# Reading a Charged Groove: Fitting a Small Helical Binder to an Acetyltransferase

The target is a GCN5-related N-acetyltransferase from *Isoptericola*, one of a family of enzymes that move an acetyl group from acetyl-CoA onto other molecules.

Target sequence: MTGFPDYDVVRDDANGRYEARVRGRGPDAGRVIGMLRFREADGVVVMPSTVTDPAFRGHGVAASLTRAALDDARAAGLRVRPDCWYVDEWIDAHPEYADLRASAGGA

The binder is a 75-residue miniprotein that uses two helices and the loops beside them.

Starting binder sequence: GELELDEDGKRILRSWRKEIKRYLRLAKKLSGKERKKYIRLARKALKEFDKQNQYDDSEEAAEIKKELREEIEAQ

Predicted complex (target, then binder):
Amino acid sequence: MTGFPDYDVVRDDANGRYEARVRGRGPDAGRVIGMLRFREADGVVVMPSTVTDPAFRGHGVAASLTRAALDDARAAGLRVRPDCWYVDEWIDAHPEYADLRASAGGA
Amino acid sequence: GELELDEDGKRILRSWRKEIKRYLRLAKKLSGKERKKYIRLARKALKEFDKQNQYDDSEEAAEIKKELREEIEAQ
Repeated sequence: MTGFPDYDVVRDDANGRYEARVRGRGPDAGRVIGMLRFREADGVVVMPSTVTDPAFRGHGVAASLTRAALDDARAAGLRVRPDCWYVDEWIDAHPEYADLRASAGGA
Repeated sequence: GELELDEDGKRILRSWRKEIKRYLRLAKKLSGKERKKYIRLARKALKEFDKQNQYDDSEEAAEIKKELREEIEAQ
């Protein structure tokens, strides 16, 4: 396989995060190459952090994590507070997710 | 709560440190335009690292950012 390795996005409820894990048998198999942290409170999912391994950047890992987290929040009937810079900009750039934002007055 | 990183998070932080330090080591071996290239790459990588960890203010992240910023400025 040329180029970027295949990976899975896995939700870890016990640790409150989504992980991008490299698939297969290569030297990076099983490696966490990106992480989106979350916590749930009062019908809102707070997303304070999104990080990616610099060796694996530029290939949509953060986007995959964000999409999975937002899709799960929608399916769960939850609103999202995107304290993370990446997720906040993602929602602005993808209007189909705009309805997920927790109310500005919901302070 | 949000101030401590798990082992995967720590490994990612250290990967950023390693990449930026590699650029600085290469810059030390070079001069002129080639040296300036690697110093610019180090600055760009540190800026991206800082943005990704904007709300993840662990002591380790803060110490790494400070260390790298000082090394780049010393170039």

The site poses a mixed problem. Several target arginines (Arg17, Arg21, Arg31, Arg37 and Arg57) give it a strong positive character, yet between them lies a greasy strip that includes Val32, Met35 and Val51. Toward one edge sit Pro54 and Trp85, with acidic residues nearby. A binder must answer the charge without losing the grease.

Every structure and every binding effect below was computed, not measured, and may be mistaken. Each variant was compared with the working design, the best found up to that point. Try to guess each result before reading on.

## 1. Asp6Tyr and Asp8Met

This variant changed two neighboring acids. Asp6, in the loop before helix 1, formed a salt bridge with target Arg17. Asp8, at the start of helix 1, packed against target Val32.

So, the Asp6Tyr and Asp8Met variant versus the working design: the variant was predicted to bind more weakly, and the starting binder stayed in place. No reliable placement emerged, so the new contacts cannot be described. A likely reason is that both swaps removed negative charge from an arginine-rich area.

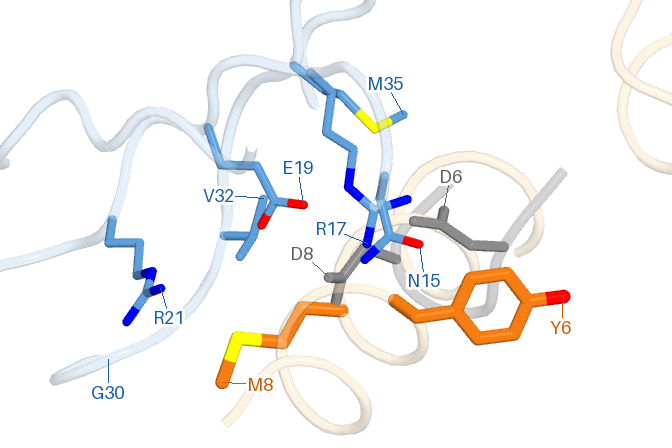
Asp6Tyr and Asp8Met in close-up, with old side chains gray, new ones orange and target residues, including Arg17, Arg21 and Val32, blue. In every panel, a dashed line is a polar contact in that particular model; the text goes by what most predictions agree on, which may be fewer bonds.

## 2. Glu19Asp and Glu48Arg

Glu19 on helix 1 and Glu48 on helix 2 both formed salt bridges with target Arg57. One swap shortened an acid; the other reversed a charge.

If one word had to sum up Glu19Asp with Glu48Arg, it would be worse, and by a wide margin in the prediction. The working design was unchanged. The model again gave no dependable placement. Weaker charge pairing around Arg57 may have contributed, but the two swaps cannot be separated.

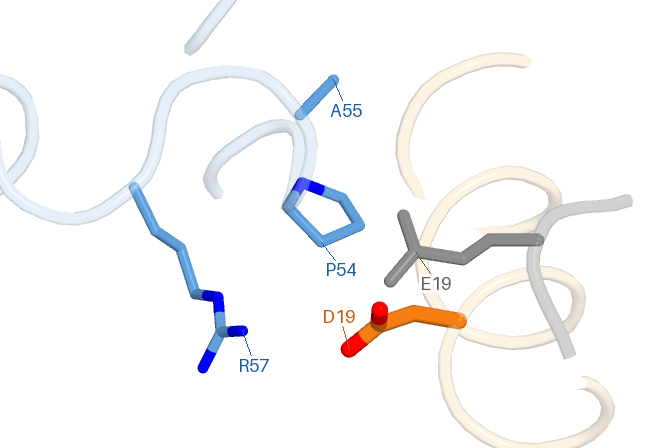
The Glu19Asp swap near target Pro54, Ala55 and Arg57.

## 3. Arg11Gln and Lys51Arg

Arg11 on helix 1 sat near target Arg31, positive beside positive. Lys51 on helix 2 packed against target Trp85.

Note: Arg11Gln with Lys51Arg was expected to strengthen the complex with the target, so both swaps were carried forward. Gln11 made only slight contact with Arg31, while Arg51 kept its packing on Trp85 and added a salt bridge with target Glu89. Elsewhere, the binder's Asp8 now paired with target Arg21, Ile12 packed on Gly34, and Ser15 hydrogen-bonded to Asp53. Relief of the like-charge clash and the new salt bridge plausibly helped, in unknown shares.

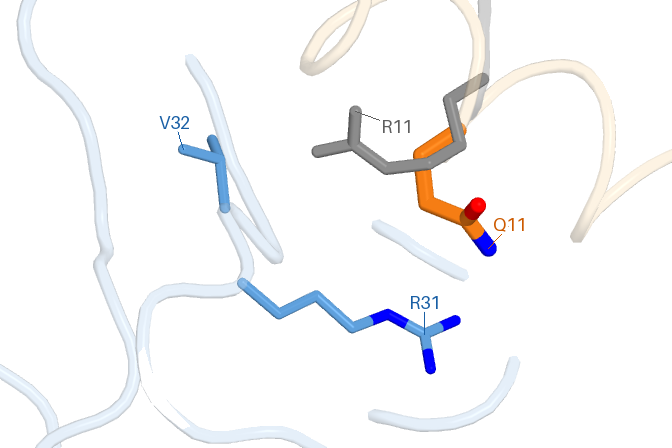
The Arg11Gln swap near target Arg31 and Val32.

## 4. Tyr55Asn

Tyr55, in the loop after helix 2, packed against target Asp83. This variant replaced its large aromatic ring with a small polar side chain.

Binding strength for the Tyr55Asn variant seemed much higher than for the working design, according to the prediction, and Asn55 was carried forward. Its side chain hydrogen-bonded to the backbone of target Pro48 and Asp83, and it also packed on Pro48. With only one swap made, the predicted gain belongs to this position. The inference is that a compact polar group suited the exposed backbone here better than a bulky ring.

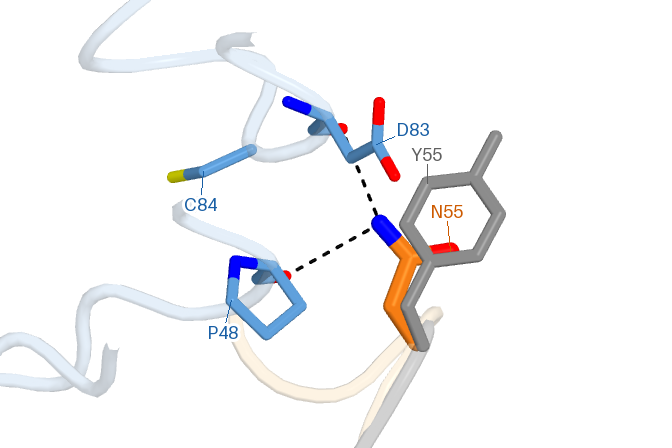
The Tyr55Asn swap near target Pro48, Asp83 and Cys84.

## 5. Ile12Tyr

Ile12, on helix 1, packed against target Gly34 and Asp53. The swap put a larger aromatic side chain with a polar hydroxyl in its place.

Carrying Ile12Tyr, the binder was predicted to be severely impaired in binding relative to the working design, which therefore kept Ile12. No trustworthy placement was found for the variant. The probable problem was size: a tyrosine needs more room than an isoleucine does in a packed spot.

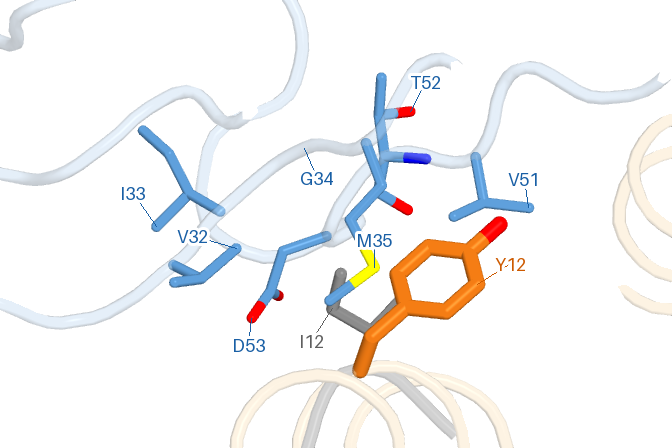
Ile12Tyr laid onto the earlier design's pose, near target Val32, Met35, Val51 and Asp53.

## 6. Asn53Thr and Gln54Glu

Asn53, late in helix 2, only grazed target Val51. Gln54, in the loop that follows, made similarly slight contact with target Trp85.

The Asn53Thr and Gln54Glu variant of the binder was predicted to gain affinity, and both swaps were carried forward. Thr53 still only grazed Val51, and Glu54 held no steady contact. The changes lay elsewhere: Leu5 now packed on target Met35 and Arg37, and Asp6 hydrogen-bonded to Asn15. In exchange, Gln52 lost a hydrogen bond to Thr52, and Asn55 lost the one to the backbone of Pro48. The direct contacts of the two swapped residues do not explain the gain.

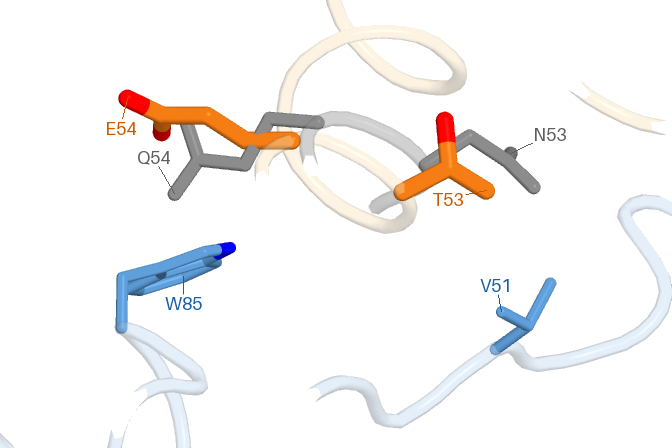
Asn53Thr and Gln54Glu near target Val51 and Trp85.

## 7. Gly9Thr

Gly9, near the start of helix 1, lay close to target Arg17 and Met35 but made little contact with either. The swap gave this position a side chain.

So, the Gly9Thr variant versus the working design: the variant was predicted to bind more weakly, and Gly9 stayed. Thr9 did find partners, packing on Met35 and hydrogen-bonding to Arg37. Ser15, Gln52 and Asn55 also gained hydrogen bonds, to Arg31, Thr52 and the backbone of Pro48. But Leu5 lost its packing on Met35 and Arg37, and Asp6 lost its bond to Asn15. Perhaps the added bulk cost more in neighboring contacts than it earned.

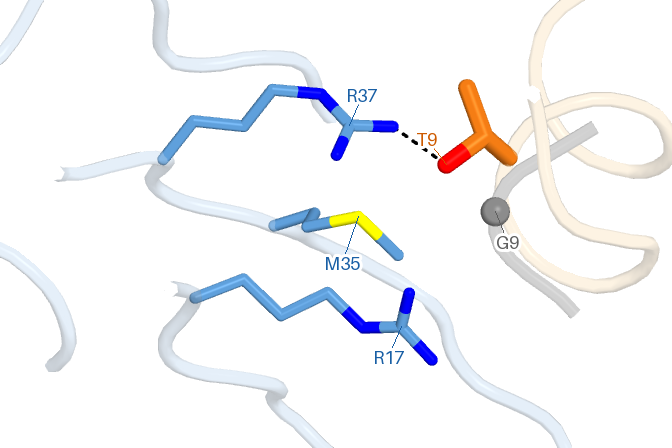
The Gly9Thr swap near target Arg17, Met35 and Arg37.

## 8. Gln52Ser

Gln52, on helix 2, packed on target Val51, and its side chain hydrogen-bonded to the backbone of Thr52. Serine is shorter but still polar.

If one word had to sum up Gln52Ser, it would be neutral, as far as the prediction can tell. The working design kept Gln52. Ser52 had only light contact with target Ser49, Thr50, Val51 and Trp85. The inference is that the glutamine's contacts added little to the predicted binding.

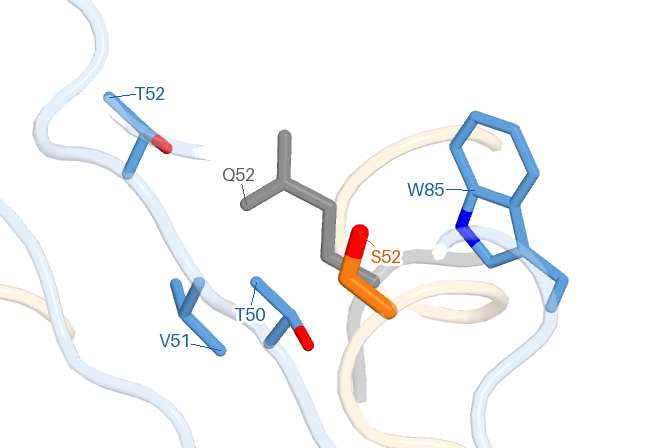
The Gln52Ser swap near target Thr50, Val51, Thr52 and Trp85.

## 9. Arg43Lys and Gln52Ser

Here Gln52Ser returned with a second helix 2 swap. Arg43 had no steady contact with the target, while Gln52 packed on Val51 and hydrogen-bonded to the backbone of Thr52.

Note: Arg43Lys with Gln52Ser was expected to leave the complex with the target essentially unchanged, and neither swap was adopted. Lys43 also stayed clear of the target, and Ser52 again made only light contacts. Exchanging one positive residue for another away from the interface would plausibly matter little.

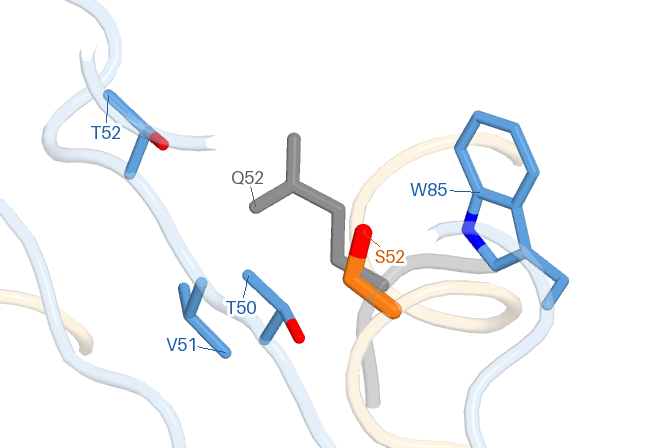
Gln52Ser, from the variant that also carried Arg43Lys, near target Thr50, Val51, Thr52 and Trp85.

## 10. Gln52Ser and Asp56Ile

Gln52Ser was now joined by a swap in the loop after helix 2. Asp56 formed a salt bridge with target Arg37, hydrogen-bonded to Ser49 and packed on both. Gln52 had the same contacts as before.

Binding strength for the Gln52Ser and Asp56Ile variant seemed lower than for the working design, by prediction, so the working design stood. Ile56 packed only on Ser49, and Ser52 touched its surroundings lightly. Asn55 regained its bond to the backbone of Pro48, but Leu5 and Ile12 lost packing on Met35, and Asp6 lost its bond to Asn15. Losing the acid opposite Arg37 may have hurt, though the swaps came as a pair.

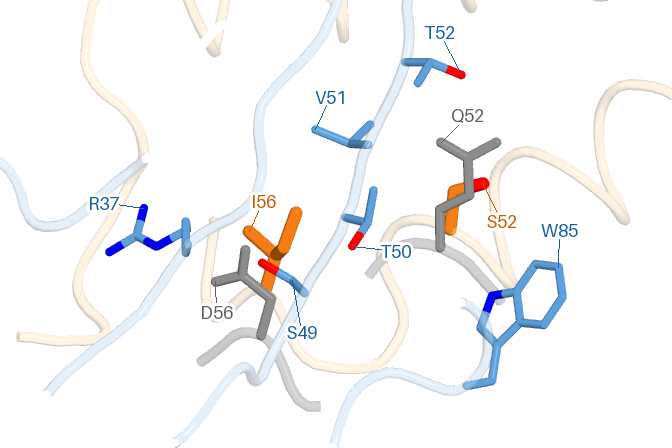
Gln52Ser and Asp56Ile near target Arg37, Ser49, Val51 and Trp85.

## 11. Leu3Glu and Asp56Ile

Asp56Ile was tried again, this time with a change in the loop before helix 1. Leu3 used its own backbone to hydrogen-bond to target Arg37, the residue that Asp56 also held by a salt bridge. Asp56 touched Ser49 as well.

Carrying Leu3Glu and Asp56Ile, the binder was predicted to be about unchanged in binding relative to the working design, which was kept. Glu3 retained the backbone hydrogen bond, and Ile56 packed on Ser49. Asp8 paired with Arg17, Ile12 packed on Thr52 instead of Val32, and Gln52 bonded to Thr52. Leu5 lost Met35, and Asp6 lost Asn15. The acid added at position 3 may have offset the one removed at 56, but the contacts do not prove it.

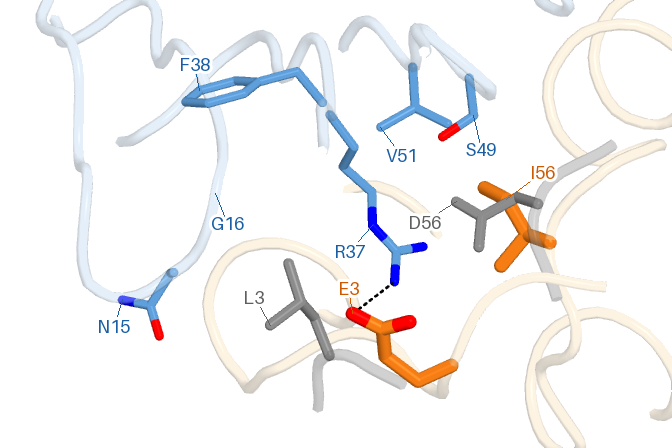
Leu3Glu and Asp56Ile near target Arg37, Phe38, Ser49 and Val51.

## 12. Leu5Trp and Trp16Lys

Leu5, in the loop before helix 1, packed on target Met35 and Arg37. Trp16, on helix 1, packed on Pro54 and Arg57, and its side chain hydrogen-bonded to the backbone of Thr52.

The Leu5Trp and Trp16Lys variant of the binder was predicted to lose a great deal of affinity, and the working design remained. Its placement was too uncertain to describe. Replacing an aromatic residue with a positive one near Arg57 was a likely liability, but the share due to Leu5Trp is unknown.

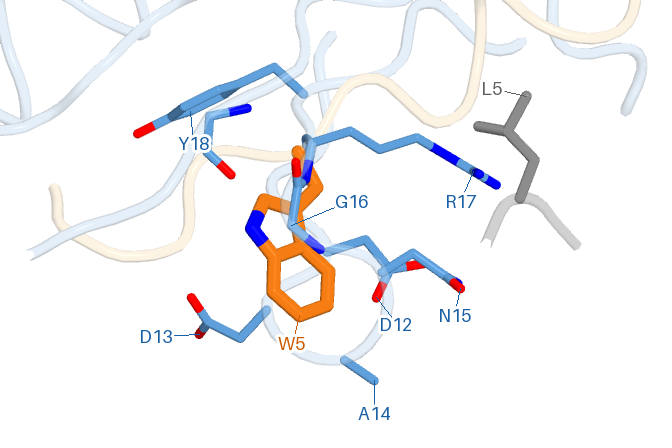
Leu5Trp laid onto the earlier design's pose, near target Asn15, Arg17, Tyr18 and Phe38.

## 13. Asp8Glu and Leu13Ala

Both positions lie on helix 1. Asp8 paired with target Arg21 and packed on Val32; Leu13 packed on Met35 and Val51. One swap lengthened an acid, and the other trimmed a greasy side chain.

So, the Asp8Glu and Leu13Ala variant versus the working design: the variant was predicted to bind far more weakly, and neither swap was kept. Glu8 reached both Arg17 and Arg21 and still packed on Val32, but it also lay against target Glu19, a like charge. Ala13 had no steady contact. Leu5 lost Met35 and Arg37, and Asp6 lost Asn15. Lost greasy packing at position 13 is a reasonable suspect, though not an isolated one.

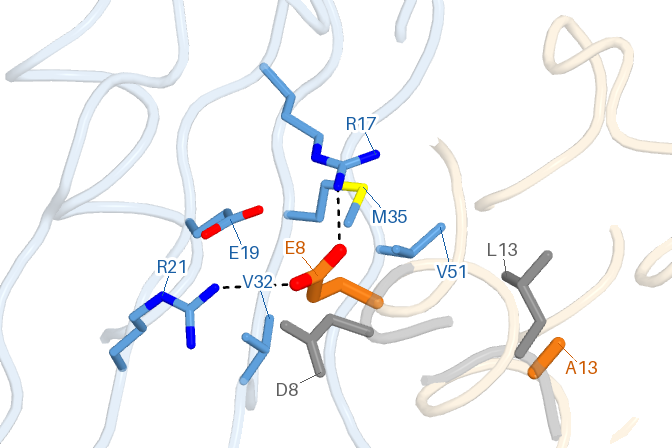
Asp8Glu and Leu13Ala near target Arg17, Glu19, Arg21, Met35 and Val51.

## 14. Asp8Tyr and Glu19Lys

Two helix 1 acids changed together. Asp8 paired with target Arg21 and packed on Val32, while Glu19 paired with Arg57 and packed on Pro54.

If one word had to sum up Asp8Tyr with Glu19Lys, it would be worse, and the predicted drop was large. The working design stayed. Tyr8 still packed on Val32 and Lys19 on Pro54, but both salt bridges were gone. Leu5 also lost Met35 and Arg37, and Asp6 lost Asn15. The likely reason is the loss of negative charge opposite arginines, with a positive charge added near one of them.

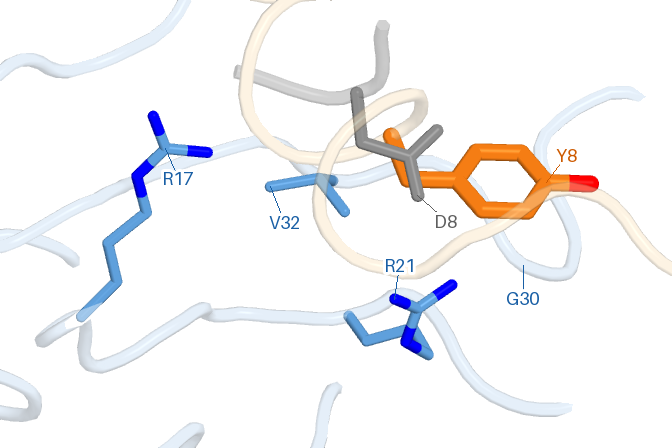
The Asp8Tyr swap near target Arg17, Arg21 and Val32.

## 15. Leu5Gln and Asp56Tyr

This variant changed both flanking loops. Leu5 packed on target Met35 and Arg37. Asp56 held Arg37 by a salt bridge, hydrogen-bonded to Ser49 and packed on both.

Note: Leu5Gln with Asp56Tyr was expected to weaken the complex with the target, so the working design kept both original residues. Gln5 only grazed Arg17, while Tyr56 packed on Arg37, Ser49 and Val51. Ser15 gained a bond to Arg31, and Asn55 one to the backbone of Pro48. Asp6 lost Asn15, and Ile12 and Leu13 lost Met35. Tyrosine replaced packing but not charge, which may be part of the reason.

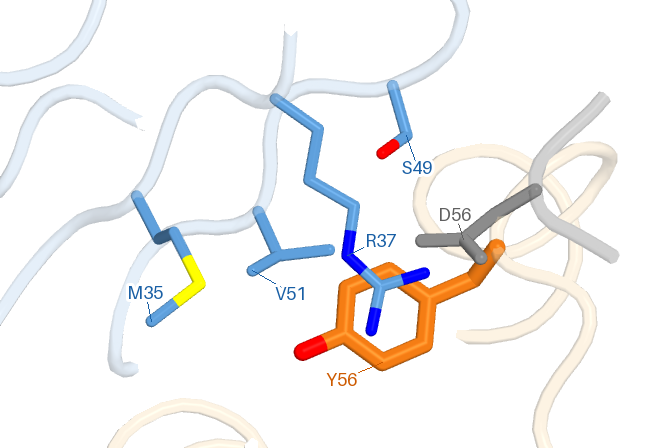
The Asp56Tyr swap near target Met35, Arg37, Ser49 and Val51.

## 16. Leu5Glu and Glu19Arg

Leu5 again packed on target Met35 and Arg37, and Glu19 on Pro54 while pairing with Arg57. The swaps put an acid in the greasy spot and a positive charge in the acidic one.

Binding strength for the Leu5Glu and Glu19Arg variant seemed far lower than for the working design, on the model's estimate, and the working design held. The whole binder shifted on the target. Glu5 had no steady contact, and Arg19 kept only its packing on Pro54. Asp6 lost Asn15, and Ser15 lost Pro54. Placing Arg19 near Arg57 probably added repulsion, but the pair leaves its share open.

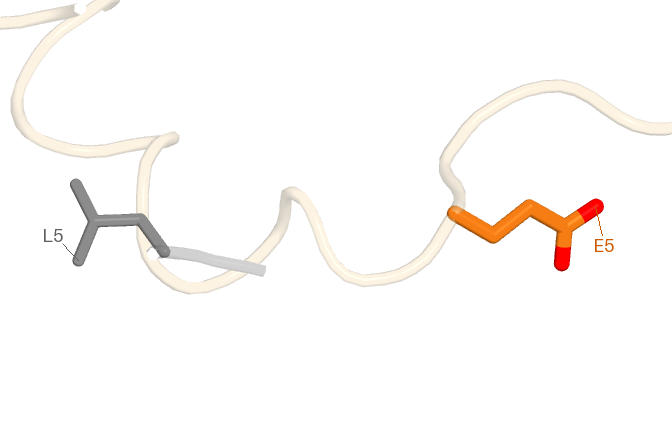
Leu5Glu with the old binder laid onto the new pose, where no target residue is close enough to be drawn.

## 17. Ile12Leu and Glu48Lys

Ile12 packed on target Val32, Gly34, Met35, Val51 and Asp53. Glu48, on helix 2, formed a salt bridge with Arg57. One swap kept the greasy character; the other reversed a charge.

Carrying Ile12Leu and Glu48Lys, the binder was predicted to be roughly unchanged in binding relative to the working design, and neither swap was adopted. Leu12 kept most of the packing, exchanging Val32 for Ile33. Lys48 packed on Arg57 despite the like charge. Ser15 lost Asp53 and Pro54, and Glu19 lost its salt bridge with Arg57. Similar greasy character explains the tolerance at position 12; the contacts do not explain why the lost charge pairing cost so little.

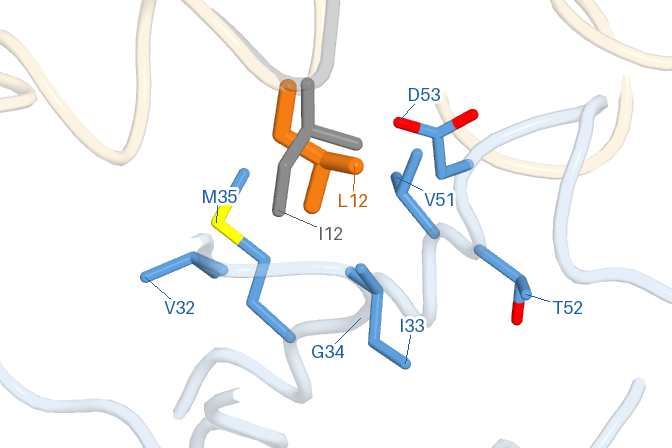
The Ile12Leu swap near target Val32, Ile33, Met35, Val51 and Asp53.

## The best design

The overall best was the working design set by the sixth variant. It carries Arg11Gln, Lys51Arg, Asn53Thr, Gln54Glu and Tyr55Asn, and it is predicted to bind far more strongly than the starting binder.

Final binder sequence: GELELDEDGKQILRSWRKEIKRYLRLAKKLSGKERKKYIRLARKALKEFDRQTENDDSEEAAEIKKELREEIEAQ

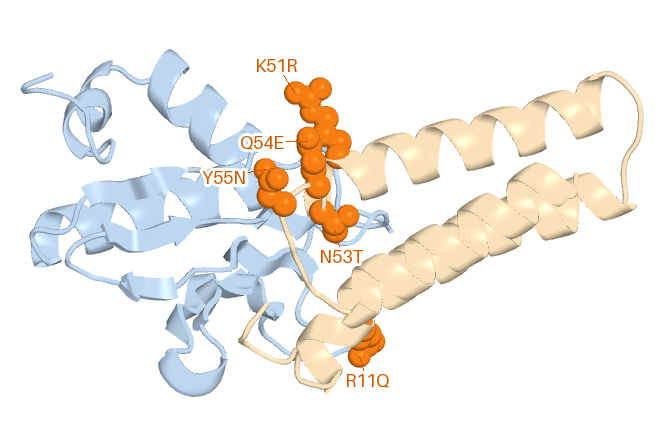
The whole final complex, with the target pale blue, the binder pale orange and the side chains that differ from the start shown as orange spheres.

## What this target wants from a binder

The predictions favor a greasy center. Position 12 wants a mid-sized aliphatic side chain: isoleucine served, leucine was tolerated alongside another swap, and tyrosine alone was strongly disfavored. Leucine is favored at 5 and 13, and tryptophan at 16, although each was tested only in pairs.

Around that center, the predictions favor acids facing the target's arginines. Asp6 and Asp8 face Arg17 and Arg21, and Glu19 faces Arg57. Every variant that changed any of these was predicted to be worse, always with a partner swap. Asp56 suits Arg37, but its loss was tolerated once, alongside Leu3Glu. Position 48 is less clear: a positive residue there accompanied a large loss in one pair and no change in another.

At the edge, the clearest single lesson is a small polar asparagine at 55, near exposed backbone. Arginine at 51 can pack on Trp85 and pair with Glu89, and was favored together with glutamine at 11. Threonine at 53 and glutamate at 54 were favored as a pair, for reasons the contacts do not show. Position 52 looks forgiving, since serine did as well as glutamine there.

What to avoid, on these predictions, is bulk at 12, a side chain in place of Gly9, and positive charge at 19. More broadly, a new contact is no guarantee of a gain: Thr9 made several, and the variant was still predicted to be weaker.